Engineer: A histidine on a helix marks this site on our target, an OmpA family protein from the Burkholderia cepacia complex.

The target sequence is LRDKSDPATLVFQCGAAPAEAAPAAAPAAAVVEQVNLSGDALFATDHATLAPTARESLDRLLNERKDHTYTQVTVTGFTDSVGSDDYNLALSKRRAESVAAYLKAHGLKADSMTVSGRGKADPVASNATPEGRASNRRVEIRLER

The starting minibinder is SMSLDEVINYLKSRGIKYKIDEYDDGIKVVMAYERIDGKDYLFLYGFDKDNKPLFVVKIPLKQ

How do they meet?

Analyst: The binder lays four strands across that helix, which carries the target's Glu97, Ala101, Tyr102, Lys104, Ala105 and His106, and reaches a neighboring target strand. All structures and changes in binding here are predictions, not measurements.

Engineer: The binder's Ile59, on its fourth strand, rests against the target's Met113, Thr114 and Val115. What does Ile59 to Val do?

Analyst: Predicted affinity is essentially unchanged, so the baseline stays. Valine keeps those contacts, and the binder's Leu61 now meets the target's Lys93 and Val115. One methyl group seems dispensable here.

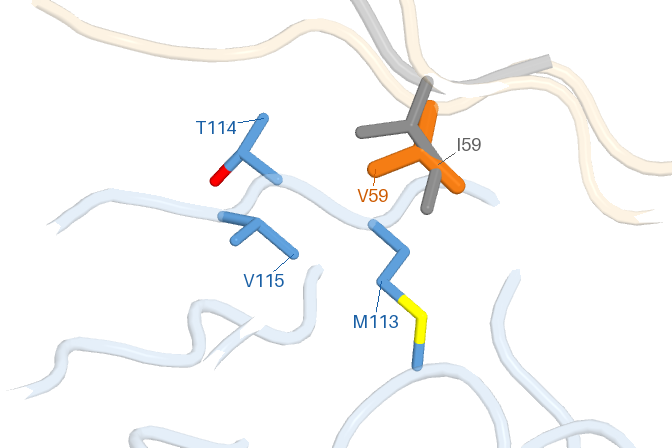
Ile59 to Val beside Met113, Thr114 and Val115, with the old side chain gray, the new one orange and target residues blue. Each close-up shows one of several predicted models, with close polar atoms joined by dashes; a bond that most other predictions lack is treated as absent in the text.

Engineer: Leu54, on the same strand, has no stable contact with the target. What about Leu54 to Met?

Analyst: This candidate is predicted to bind better and becomes the baseline. Methionine only grazes the target's Ala105, too little to explain the gain.

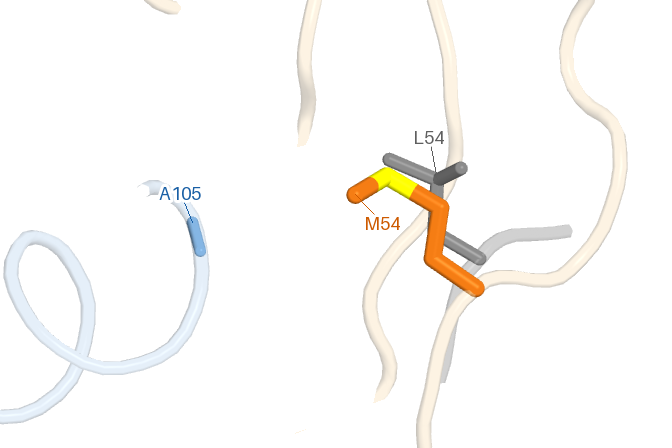
Leu54 to Met near the target's Ala105.

Engineer: Ile27, on the second strand, brushes the target's Ala105 and His106, while Phe55, on the fourth, lies against its Lys104 and Ala105. Suppose we combine Ile27 to Met with Phe55 to Leu?

Analyst: The pair badly underperforms in silico. No reliable binding arrangement emerges, and either mutation could be responsible.

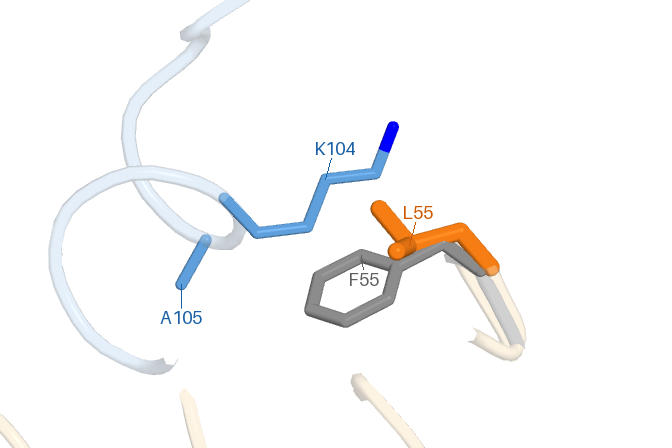
Phe55 to Leu, overlaid on the earlier pose, with the target's Lys104 and Ala105.

Engineer: Pro60, on the fourth strand, just reaches the target's Met113. And Pro60 to Ser?

Analyst: The modelled interaction gets much weaker. The binder docks differently, with Ser60 hydrogen bonding backbone to backbone with the target's Val31 and Val32 and leaning on Val32. Proline lacks a backbone NH, so it may discourage this competing pairing.

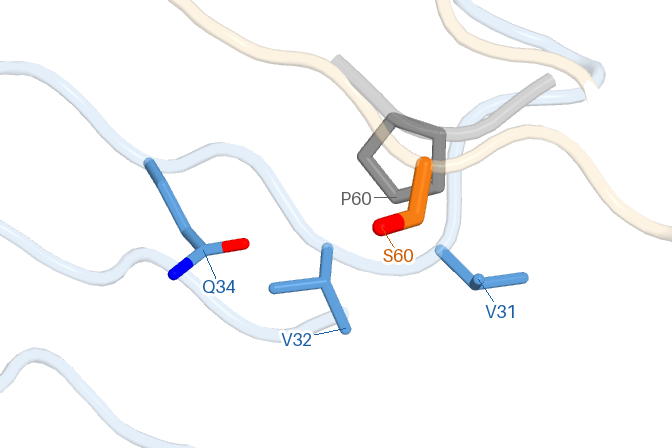
Pro60 to Ser, with the old binder overlaid on the new pose, beside the target's Val31, Val32 and Gln34.

Engineer: What if the only mutation is Phe55 to Met, replacing the ring against the target's Lys104 and Ala105?

Analyst: That is expected to reduce affinity sharply, and the binder finds no dependable placement. Methionine is hydrophobic too, but a flexible chain probably cannot cover this patch as a flat ring does.

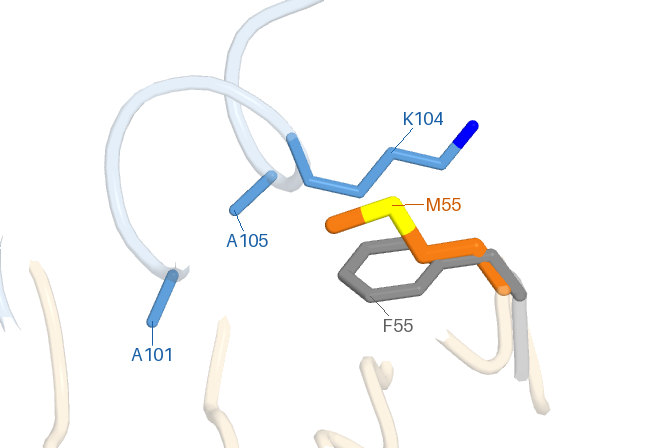
Phe55 to Met, overlaid on the earlier pose, with the target's Ala101, Lys104 and Ala105.

Engineer: And Phe55 to Arg, against the same two residues?

Analyst: It is computed to be strongly unfavorable, again without a convincing complex. Positive charge near the target's Lys104 may hurt, but neutral methionine fares poorly too, so losing the ring is the likelier common cause.

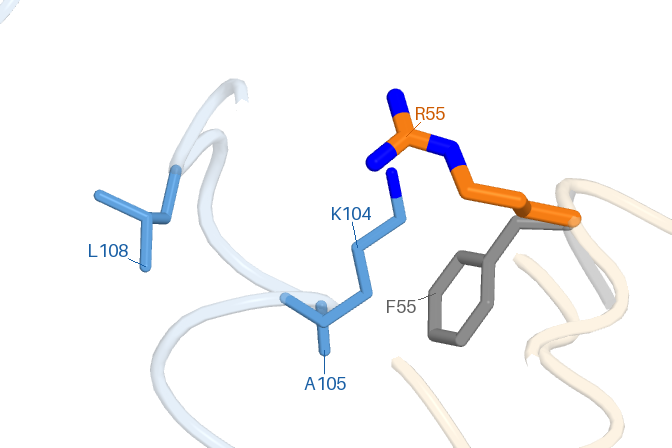
Phe55 to Arg, overlaid on the earlier pose, with the target's Lys104, Ala105 and Leu108.

Engineer: In the baseline, the binder's loop residue Asp25 forms a salt bridge with the target's Arg55 and a hydrogen bond to its His106. How does Asp25 to Glu fare?

Analyst: It is predicted to bind far worse, and its position on the target becomes uncertain. The charge is the same, so the extra methylene may misplace the carboxylate or disturb the loop.

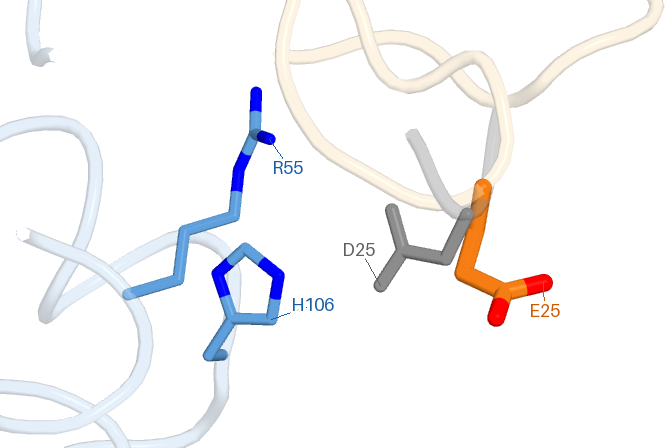
Asp25 to Glu with the target's Arg55 and His106.

Engineer: What about Asp25 to Ala, removing the group that bonds to those two residues?

Analyst: The modelled interaction weakens greatly. Alanine makes no lasting contact, and the binder shifts. Its Ile27 settles onto the target's Ala105, but its Lys19 and Tyr23 lose hydrogen bonds to the target's Thr49 and Tyr102 backbone, respectively, and its Val29 leaves Ala101. Asp25 seems to help align the wider interface.

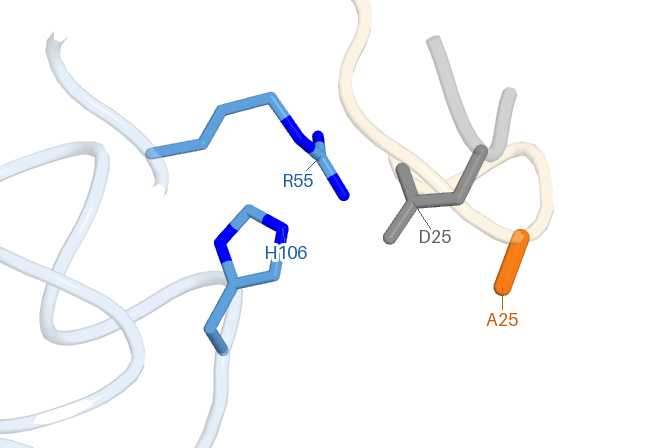
Asp25 to Ala with the target's Arg55 and His106.

Engineer: Take Ile27 to Gln, where isoleucine lightly touches the target's Ala105 and His106.

Analyst: This candidate underperforms by a wide margin in silico and has no trustworthy docking position. Such light contact hardly explains that; isoleucine may instead support the binder's own strand.

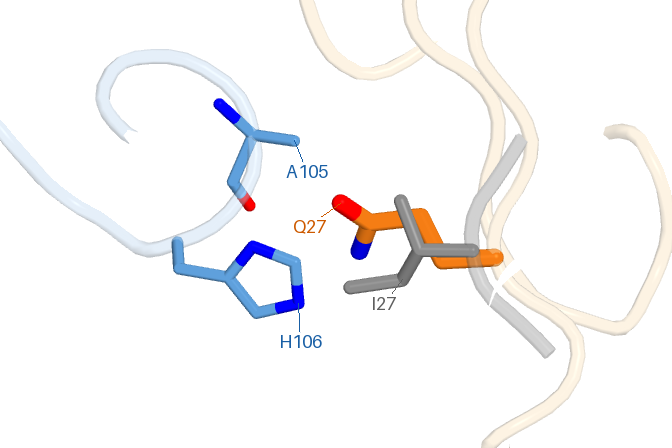
Ile27 to Gln, overlaid on the earlier pose, with the target's Ala105 and His106.

Engineer: Tyr33, on the second strand, hydrogen bonds to the target's Glu97, and Ile59 covers its Met113 through Val115. What happens with Tyr33 to Phe plus Ile59 to Lys?

Analyst: Together they are expected to reduce affinity greatly, leaving no well-defined complex. One removes a bonding hydroxyl and the other puts charge into a packed contact, but their effects cannot be separated.

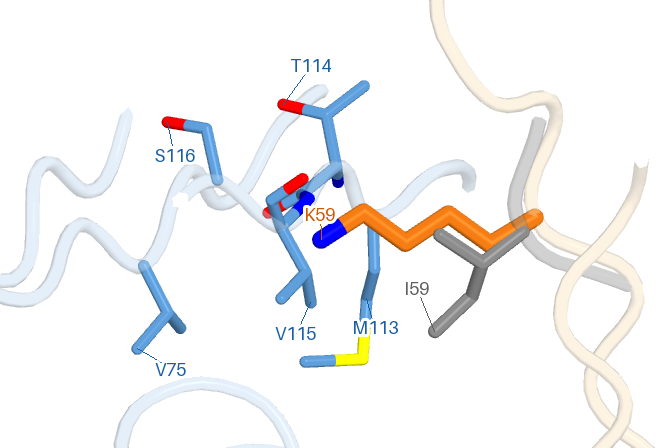
Ile59 to Lys, overlaid on the earlier pose, with the target's Val75, Met113, Thr114, Val115 and Ser116.

Engineer: How about Asp25 to Thr, where aspartate links the target's Arg55 and His106?

Analyst: It is predicted to bind worse, though less drastically than glutamate or alanine. Threonine keeps the His106 hydrogen bond but cannot form the salt bridge. The binder's Ile27 gains contact with Ala105, while its Lys19 and Val29 let go of Thr49 and Ala101. A short polar side chain apparently does part of aspartate's job.

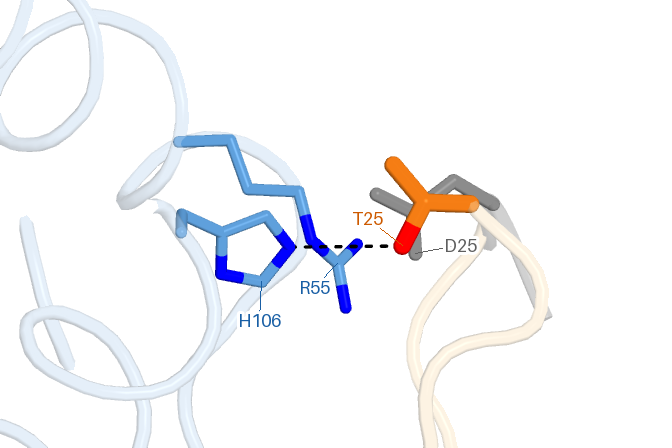
Asp25 to Thr with the target's Arg55 and His106.

Engineer: Tyr23, on the first strand, lies against the target's Tyr102 and His106 and hydrogen bonds to the Tyr102 backbone. Met31, on the second, rests on its Glu97. What of Tyr23 to Asp with Met31 to Ile?

Analyst: The combination is computed to be highly unfavorable, with no credible binding mode. Losing the broad aromatic surface is a plausible cause, though the branched isoleucine could also contribute.

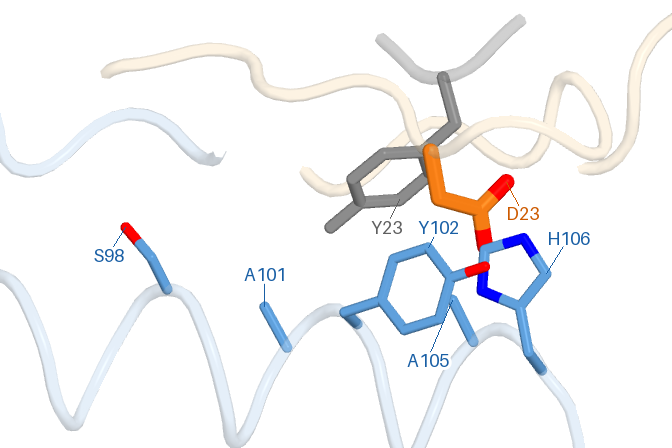
Tyr23 to Asp, overlaid on the earlier pose, with the target's Ser98, Ala101, Tyr102, Ala105 and His106.

Engineer: Consider Met31 to His with Ile59 to Thr, changing the residues against the target's Glu97 and its Met113 through Val115.

Analyst: The modelled interaction becomes far weaker. Histidine still meets Glu97, while threonine touches Val115 and hydrogen bonds to the Met113 backbone. But the binder moves, and its Lys19 loses Thr49. Added polarity may suit these packed positions poorly, though neither mutation is isolated.

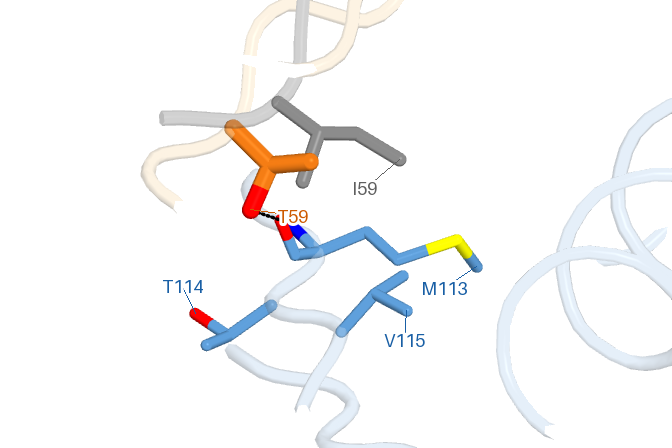
Ile59 to Thr with the target's Met113, Thr114 and Val115.

Engineer: The loop residue Asp24 leans on the target's Arg55 and forms a salt bridge with it. What does Asp24 to Glu do?

Analyst: Predicted binding is about the same, and the baseline stands. Glutamate only skims the target's Pro52 and Arg55, so this salt bridge appears expendable.

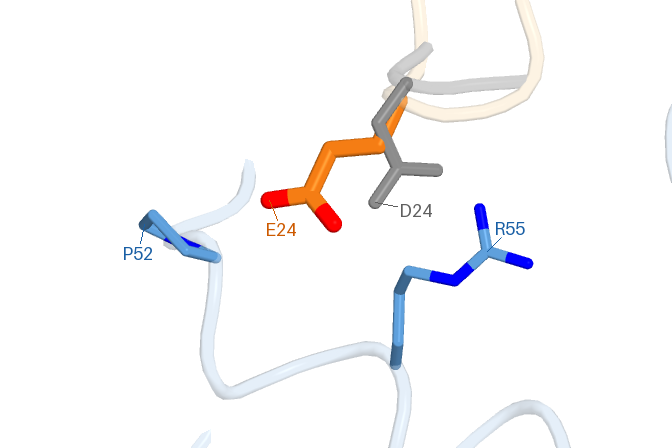
Asp24 to Glu with the target's Pro52 and Arg55.

Engineer: And Ile27 to Leu, at that light contact with the target's Ala105 and His106?

Analyst: It is expected to reduce affinity severely, with no settled placement. Leucine is just as large and hydrophobic, so shape probably matters. Like methionine and glutamine, it lacks the beta branching that favors a strand.

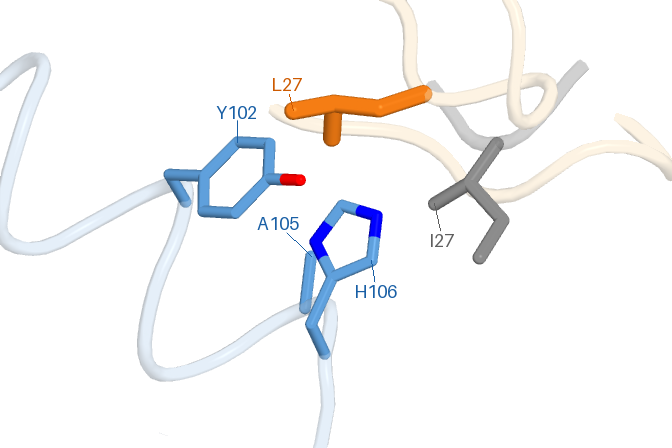
Ile27 to Leu, overlaid on the earlier pose, with the target's Tyr102, Ala105 and His106.

Engineer: Lys19, on the first strand, hydrogen bonds to the target's Thr49, while Lys52, in a loop, has no regular target partner. How do Lys19 to Arg and Lys52 to Glu fare together?

Analyst: They outperform the baseline in silico, and both are carried forward. Arg19 forms a salt bridge with the target's Glu97 and hydrogen bonds to its Ser98 and Arg94 backbone. The binder's Met31 also gains Ala101, while Glu52 stays unengaged. Arginine's ability to bond in several directions is a plausible reason, but Glu52 may contribute.

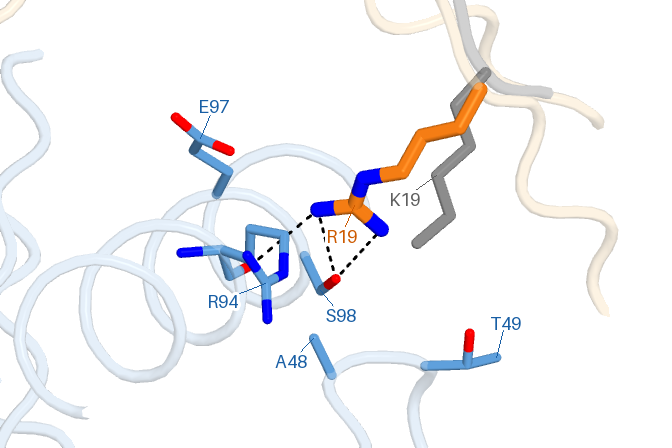
Lys19 to Arg with the target's Ala48, Thr49, Arg94, Glu97 and Ser98.

Engineer: What about Asp25 to His with Lys62 to Ser? Asp25 holds the target's Arg55 and His106, and the loop residue Lys62 has no consistent contact.

Analyst: This candidate is predicted to bind much worse and yields no reliable complex. The other Asp25 mutations make histidine the likelier cause, without clearing Ser62.

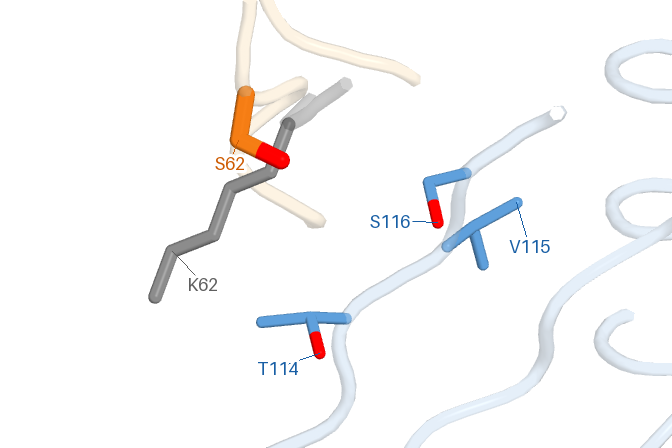
Lys62 to Ser, overlaid on the earlier pose, with the target's Thr114, Val115 and Ser116.

Engineer: Val57, on the fourth strand, sits against the target's Lys104. What does Val57 to Phe do?

Analyst: It is expected to enhance affinity and becomes the baseline. The ring keeps Lys104 and extends to the target's Ser112 and Met113, probably filling space between helix and strand. The binder's Arg19 also packs against Arg94, its Asp21 hydrogen bonds to Ser98, and its Leu44 reaches Lys104.

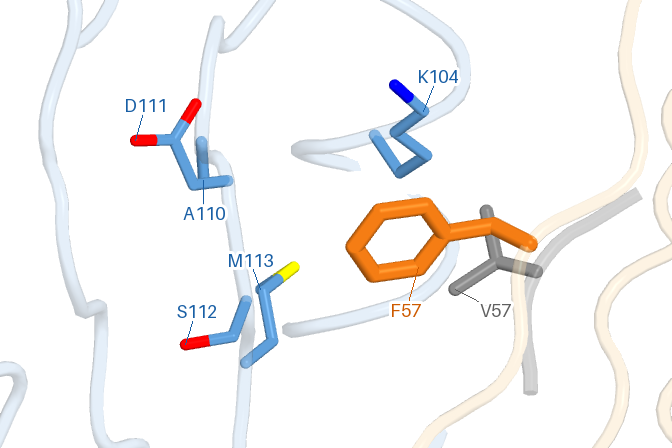
Val57 to Phe with the target's Lys104, Ala110, Asp111, Ser112 and Met113.

Engineer: Which design is best overall?

Analyst: The one carrying Lys19 to Arg, Lys52 to Glu, Leu54 to Met and Val57 to Phe. It has a confidently modelled interface and is predicted to bind far better than the start.

Its sequence is SMSLDEVINYLKSRGIKYRIDEYDDGIKVVMAYERIDGKDYLFLYGFDKDNEPMFVFKIPLKQ

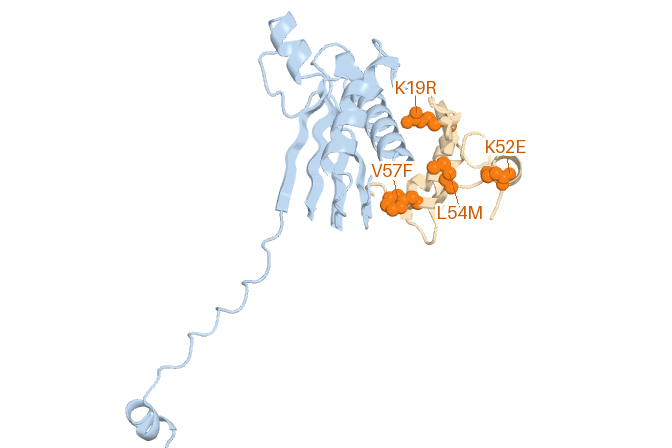
The final complex, with the target pale blue, the binder pale orange and side chains that differ from the start as orange spheres.

Engineer: So what does this target want from a binder?

Analyst: The predictions favor aromatic rings at binder positions 55 and 57 around the target's Lys104, and isoleucine or valine at 59 against its strand. They favor a short acidic side chain, aspartate, at 25 beside His106, with isoleucine at 27 and methionine at 54. With less certainty, because they change only in pairs, they favor Tyr23 against the target's Tyr102, and Arg19, Met31 and Tyr33 around its Glu97. They argue against giving up the ring at 55, lengthening or neutralizing Asp25, replacing Ile27 even with leucine, freeing the backbone at Pro60 and, tentatively, putting polar side chains at 59.